Interviewer: The target is a polymerase nucleotidyl transferase domain from Pseudomonadota, and the binder is a nanobody. Both sequences are numbered straight along the chain.
Target: MKRLPIDQETLKNLCQKYRIRRLALFGSVLKGTENLDSDIDLIVEFYQDTQPTLFDLVMMEEAFSKLMKRPVDLRTPAELSRYFRKQVLEEAEVQYESA
Starting nanobody: QVQLVESGGGLVQAGGSLRLSCAASGRITSSFDFGWFRQAPGKEREIVGAIEWSDGITYYADSVRGRVTISRDYAQNTVYLQMNSLKPEDTAVYYCAALDRLEYYPKRGFRVKIYWGQGTQVTVSS

Co-folded model of the target and the binder:
């Protein structure tokens, strides 16, 4: 399983702070085609009662990017192209999921 | 480039009301969202609420829901935060923020910039 470059306890704490239910890796990092400049592409799912703004998402991206020392792209499932959404969700590798 | 200037802060007694203004200058388009944030001493900056520039769709944090209203004036490029029933725990520096939705959605990667104002102090006395 491909792991994010972040301490697992730190990842858990951030996900709890942001009310993230599930976080999954996709894109070039998952497929092993990354280079030094590749973004880390994450699919983020929030609890149903949580409605993050774009401000929240951008600020979360900055926080994860600082801790992972690489640019992080956060995307919700709804923001994925409807033509590729199912495939992306099926191929994504879960990095955090709440109990 | 976008520049944001807050005004309207000050000292107010608990139960009172205050209206903050955020004057935006530079290139403002229908794709911009605006937000209000606040930071109390020793605490992290938190969102108060946000408004989509074109549609006027609003969001409010639970801690202020029912007590604040965000509105806009297209002619003056100004966003407002109306705060009512103020409490001492509302004491904070209030910041205006803006971002361009178009830079967020069509591109992957870290190109979205949040523009921040300098902040305006609100102090609520008991």
How does the starting design sit?

Designer: Mostly through its third loop, CDR3, on a target helix carrying L54, F55, V58 and M59. The binder's L99, R101, Y104, V112 and I114 pack there, helped by D33 in CDR1 and A50 in CDR2. At the edges, the binder's E44 pairs with the target's K17, Y59 packs on T53, and the backbone of G109 hydrogen-bonds to D39. Every structure and every binding effect here is computed; none is measured.

Interviewer: The first design carries L99Y, R101N and Y105G, all in CDR3. What do the old residues do?

Designer: L99 packs on the target's L54 and F55, R101 packs on L54, and Y105 only comes near L54 and E79. With the edits, predicted affinity falls sharply, and the incumbent stays. The model finds no dependable placement, so there are no new contacts to read. One possible reason is that L99Y puts a larger, partly polar side chain where a compact greasy one sat.

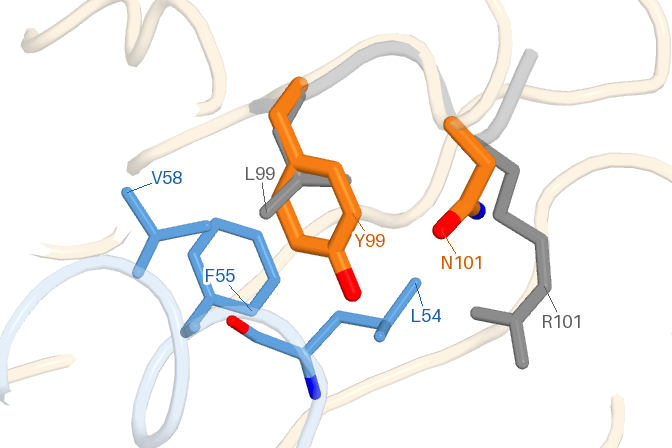
L99Y and R101N in orange, with the old side chains in gray and the target's L54, F55 and V58 in blue, the variant laid onto the earlier design's pose. The close-ups each come from a single predicted structure, whose polar contacts are dashed; a bond that most other predictions lack is treated as absent in the text.

Interviewer: Next, G35L in CDR1 with Y104K and F110W in CDR3?

Designer: G35 lies near the target's F55, and F110 near E61. Y104 does more: it packs on L54 and V58 and hydrogen-bonds to E79. Predicted binding is much weaker, so nothing carries forward. The interface is no longer modelled reliably. Y104K probably hurts, since a charged, flexible chain is a poor substitute for an aromatic ring on a greasy surface.

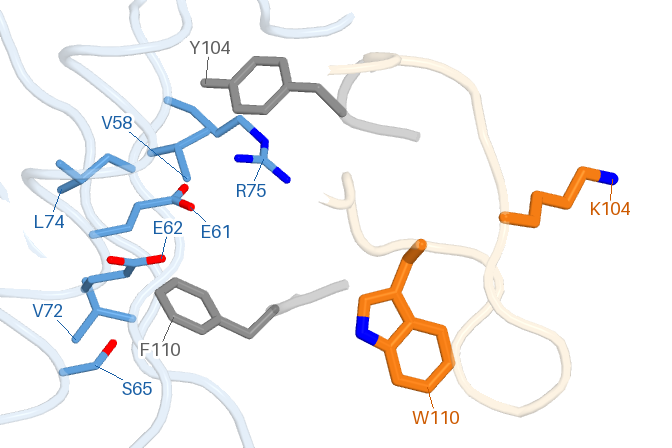
F110W and Y104K near the target's V58, E61, E62, S65, V72, L74 and R75, laid onto the earlier design's pose.

Interviewer: What about G35I, R101V and Y104W?

Designer: These touch the same region: G35 beside the target's F55, R101 packed on L54, and Y104 on L54 and V58 with its bond to E79. Predicted binding is again sharply reduced, and the incumbent is kept. No trustworthy pose emerges. G35I may contribute by adding bulk where glycine has almost none, though the edits can't be separated.

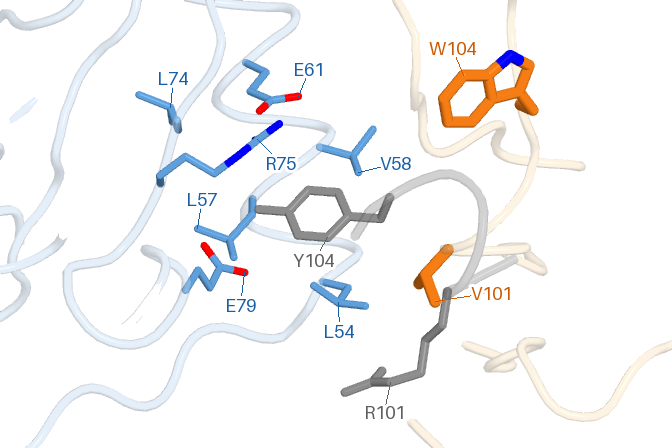
Y104W and R101V near the target's L54, L57, V58, E61, L74, R75 and E79, laid onto the earlier design's pose.

Interviewer: Then L99W, Y104V and F110K, all in CDR3?

Designer: L99 covers the target's L54 and F55, Y104 combines packing with the hydrogen bond to E79, and F110 sits loosely by E61. Predicted affinity drops a long way, and the incumbent holds. The new contacts can't be read with any confidence. Valine has no polar group in its side chain, so Y104V likely forfeits the bond to E79.

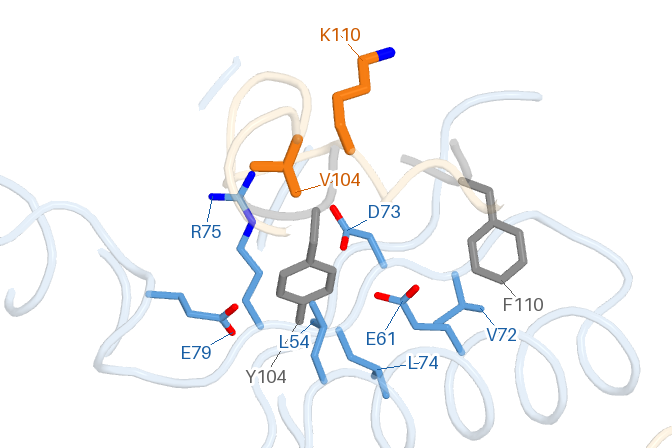
Y104V and F110K near the target's L54, E61, V72, D73, L74, R75 and E79.

Interviewer: Now S31T in CDR1, with K107R and K113Q in CDR3?

Designer: S31 and K113 have no steady contact with the target, and K107 only approaches its R75. Predicted binding is essentially unchanged, so the incumbent stays. R107 does form salt bridges with the target's E61 and D73, but it also sits close to R75. That repulsion between like charges may offset the attraction.

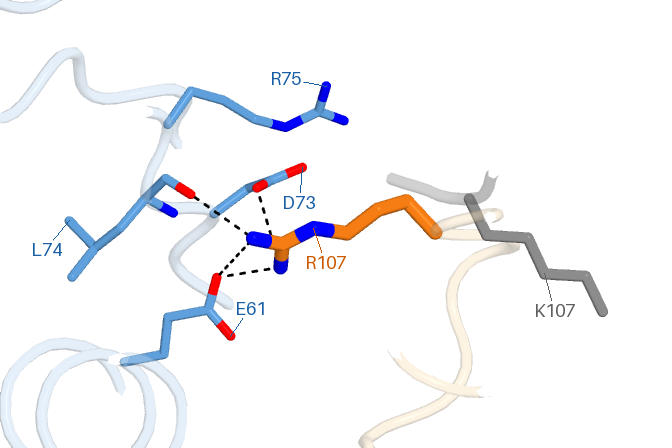
K107R near the target's E61, D73, L74 and R75.

Interviewer: How about D33E in CDR1, with G109K and I114R in CDR3?

Designer: D33 packs on the target's F55, G109 hydrogen-bonds to D39 through its backbone, and I114 packs on F55 and V58. Predicted binding becomes far weaker, and the incumbent remains. The complex has no settled arrangement. A likely contributor is I114R, which places a positive charge against greasy side chains.

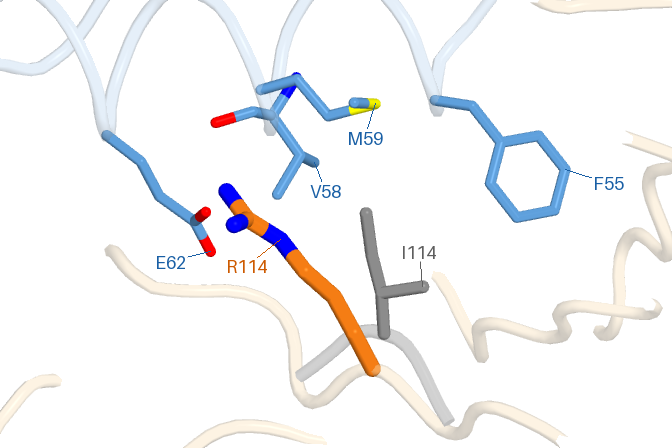
I114R near the target's F55, V58, M59 and E62, laid onto the earlier design's pose.

Interviewer: D33E returns, this time with Y59M in CDR2 and A97I in CDR3?

Designer: D33 and A97 both pack on the target's F55, while Y59 packs on T53. Predicted affinity falls, plainly though not as steeply as in the design before, and the edits are dropped. The contacts are too uncertain to describe. D33E and A97I both add size against F55, which may crowd it.

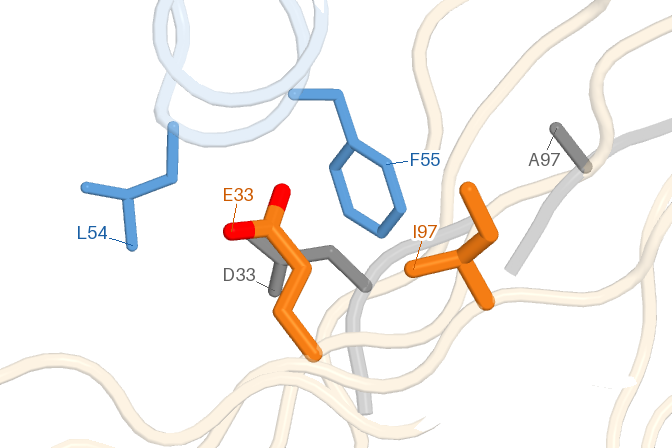
D33E and A97I near the target's L54 and F55.

Interviewer: And G35Y, L99I and F110I?

Designer: G35 is close to the target's F55, L99 packs on L54 and F55, and F110 hovers by E61. The model predicts much weaker binding, leaving the incumbent in place. It also gives no firm pose. L99I is a mild change, one greasy residue for another of equal size, so the large G35Y is a more natural suspect, but that is only an inference.

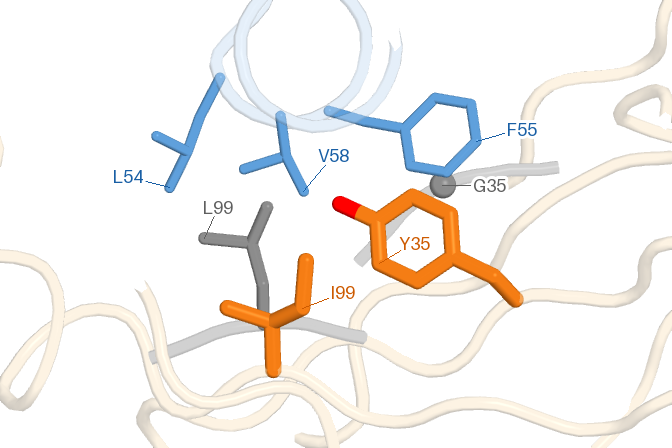
L99I and G35Y near the target's L54, F55 and V58.

Interviewer: Y59A, R101K and Y105L?

Designer: Y59 packs on the target's T53, R101 on L54, and Y105 lies near L54 and E79. Predicted binding is weaker by a plain margin, and the incumbent stands. The new interface is unresolved. Y59A strips away the ring that packs on T53, which may be part of the loss.

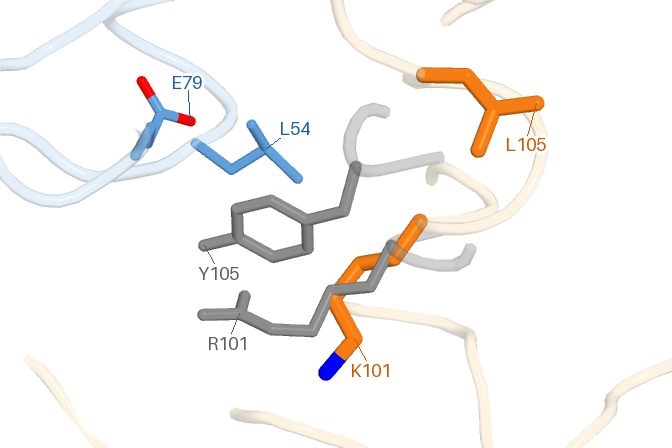
R101K and Y105L near the target's L54 and E79.

Interviewer: Next come L99V, F110G and V112A, all in CDR3.

Designer: L99 packs on the target's L54 and F55, V112 packs on V58, and F110 merely skirts E61. Predicted affinity rises, so all three edits carry forward into a new incumbent. V99 and A112 keep the old packing, while G110 touches nothing steadily. Elsewhere, Y104 now also packs on L57, and Y105 hydrogen-bonds to E79. Perhaps less bulk suits this part of the loop, though no single edit can claim the gain.

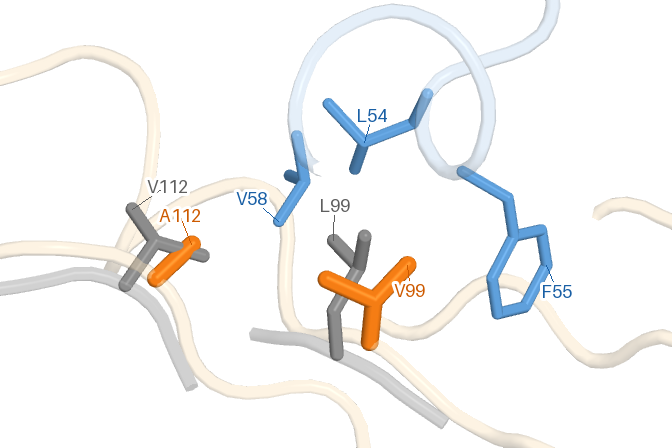
L99V and V112A near the target's L54, F55 and V58.

Interviewer: On that incumbent, Y59M, D100N and Y105G?

Designer: Y59 packs on the target's T53, D100 is just within reach of L54, and Y105 packs on and hydrogen-bonds to E79. Predicted binding is unchanged, so the incumbent is retained. M59 still packs on T53, N100 stays near L54, and G105 comes close to D73 and R75. Glycine has no side chain to replace the tyrosine's contacts with E79, so those seem dispensable here.

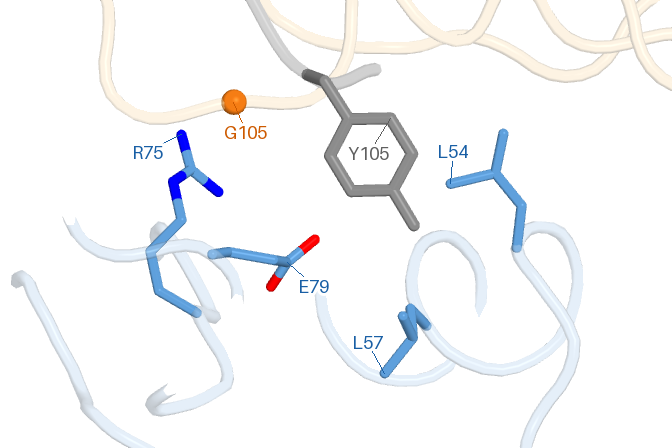
Y105G near the target's L54, L57, R75 and E79.

Interviewer: R101K, L102R and P106E, again in CDR3?

Designer: R101 packs on the target's L54, and neither L102 nor P106 has a steady contact. Predicted binding is far stronger, and all three edits join the incumbent. K101 keeps its packing, while R102 and E106 still touch nothing steadily. The changes appear elsewhere: Y104 hydrogen-bonds to E61, R108 forms a salt bridge with E61, D33 shifts its packing from F55 to L54, and Y105 lets go of E79. The new links to E61 may help, but the edited residues' own contacts don't explain the gain.

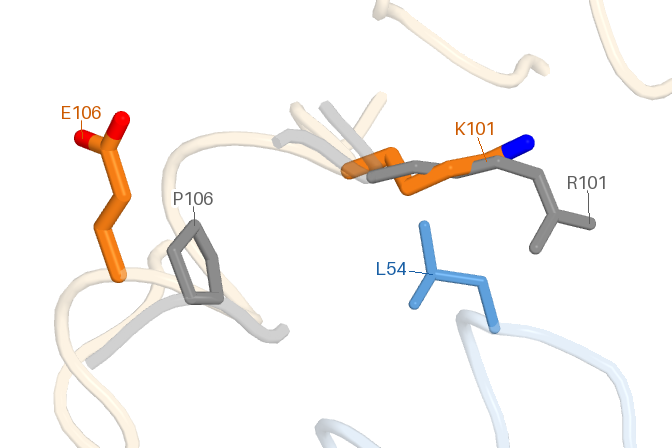
R101K and P106E near the target's L54.

Interviewer: F34M in CDR1, with A97N and R108N in CDR3?

Designer: F34 lies near the target's F55, and A97 packs on it. R108 is busier: it has salt bridges with E61 and E79, packs on D73 and hydrogen-bonds to the backbone of L74, despite sitting close to R75. Predicted affinity collapses, and the incumbent is untouched. No pose can be relied on. R108N removes the positive charge that answers those acids, a probable part of the loss.

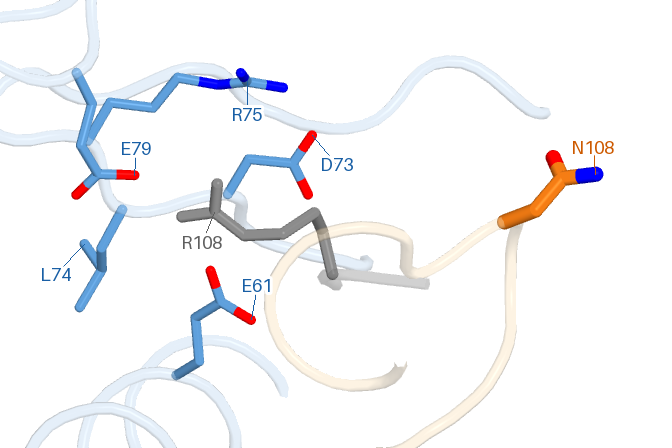
R108N near the target's E61, D73, L74, R75 and E79, laid onto the earlier design's pose.

Interviewer: A97G, A98P and G109R?

Designer: A97 packs on the target's F55, and A98 sits near it. The backbone of G109 now hydrogen-bonds to E61, S65, D73 and the backbone of V72. Predicted binding is greatly reduced, so the incumbent is kept. The modelled placement is unreliable. G109R may disturb that backbone network by adding a long side chain where there was none.

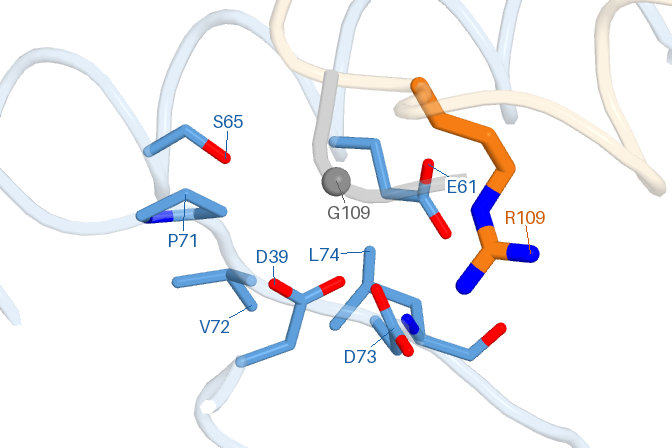
G109R near the target's D39, E61, S65, P71, V72, D73 and L74, laid onto the earlier design's pose.

Interviewer: Y59H, A112P and I114T?

Designer: Y59 packs on the target's T53, A112 on V58, and I114 on F55, V58 and M59. Predicted binding turns much weaker, and none of the edits is adopted. The model can't place the binder securely. I114T is smaller and more polar, so it probably covers that greasy patch less well.

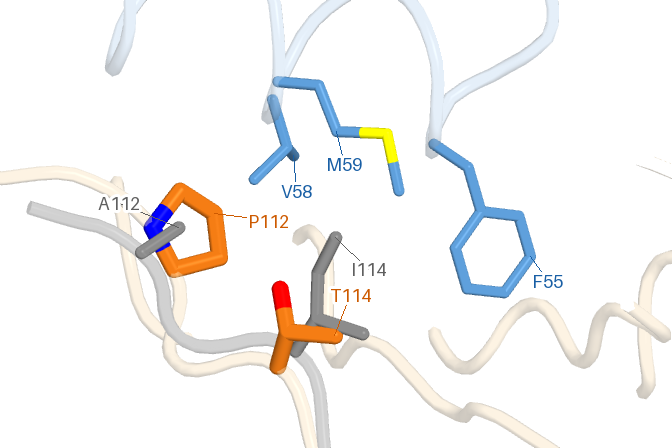
I114T and A112P near the target's F55, V58 and M59, laid onto the earlier design's pose.

Interviewer: A98V, D100E and Y104W?

Designer: A98 is near the target's F55 and D100 near L54, while Y104 packs on L54, L57, V58 and E61 and hydrogen-bonds to E61. Predicted affinity falls steeply, and the incumbent stays. Here the pose shifts. W104 packs on F26, R75 and L80 instead, and R108 loses its contacts with E61, D73 and L74. R102 gains salt bridges with E61 and D73, close to R75, yet they evidently don't compensate. The larger tryptophan may not fit the tyrosine's place.

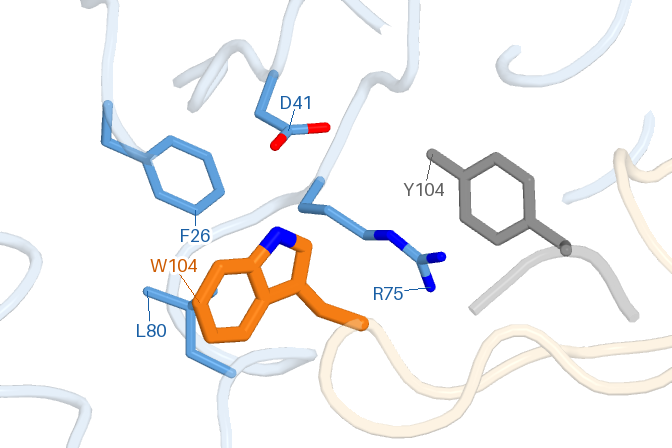
Y104W near the target's F26, D41, R75 and L80, with the old binder laid onto the new pose.

Interviewer: D33N and F34I in CDR1, with V99A in CDR3?

Designer: D33 packs on the target's L54, F34 sits near F55, and V99 packs on both. Predicted binding is improved, and all three edits are carried forward. N33 packs on L54 and F55, I34 remains near F55, and A99 keeps its packing on both. Losing the aspartate's charge beside a greasy patch may help, but the edits aren't tested apart.

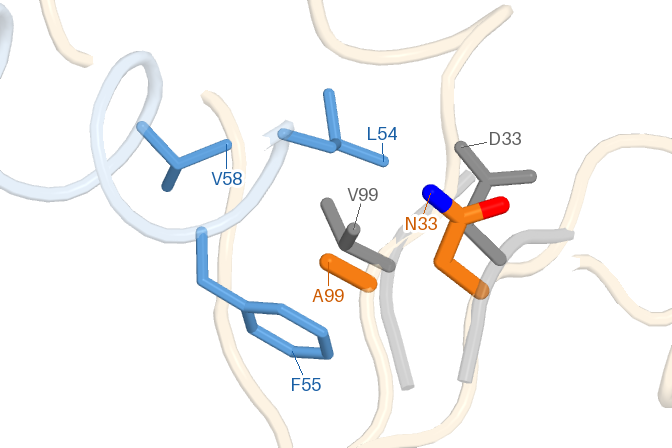
V99A and D33N near the target's L54, F55 and V58.

Interviewer: Which design finishes as the best?

Designer: This last one. Its predicted binding is far stronger than the start's, and its interface is modelled with confidence.
Final nanobody: QVQLVESGGGLVQAGGSLRLSCAASGRITSSFNIGWFRQAPGKEREIVGAIEWSDGITYYADSVRGRVTISRDYAQNTVYLQMNSLKPEDTAVYYCAAADKREYYEKRGGRAKIYWGQGTQVTVSS

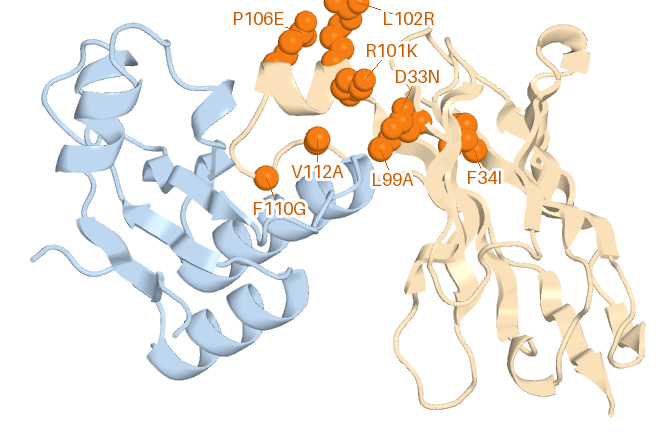
The whole final complex, with the target in pale blue, the binder in pale orange and the side chains that differ from the start as orange spheres.

Interviewer: So what does this target want from a binder?

Designer: The predictions favor a compact, greasy CDR3 over the target's L54, F55, V58 and M59. At 99, valine and then alanine appear in improved designs, while tyrosine, tryptophan and isoleucine appear only in losing ones. Alanine suits 112, and isoleucine is the safe choice at 114, where arginine and threonine both come with large losses.

Y104 looks best left alone: lysine, valine and tryptophan all accompany steep drops. R108 supplies positive charge to E61 and E79, and G109 is best kept as glycine for its backbone bonds. Glycine at 110 belongs to an improved design; tryptophan, lysine and isoleucine there do not.

In CDR1, keep G35 small and prefer asparagine to glutamate at 33. A97 also seems best unchanged. At 59, tyrosine is sound and methionine can be tolerated. Lysine at 101 sits in both a losing and a much improved design, so its partners matter. Most of these edits travel in groups, so each lesson is a lead, not a proof.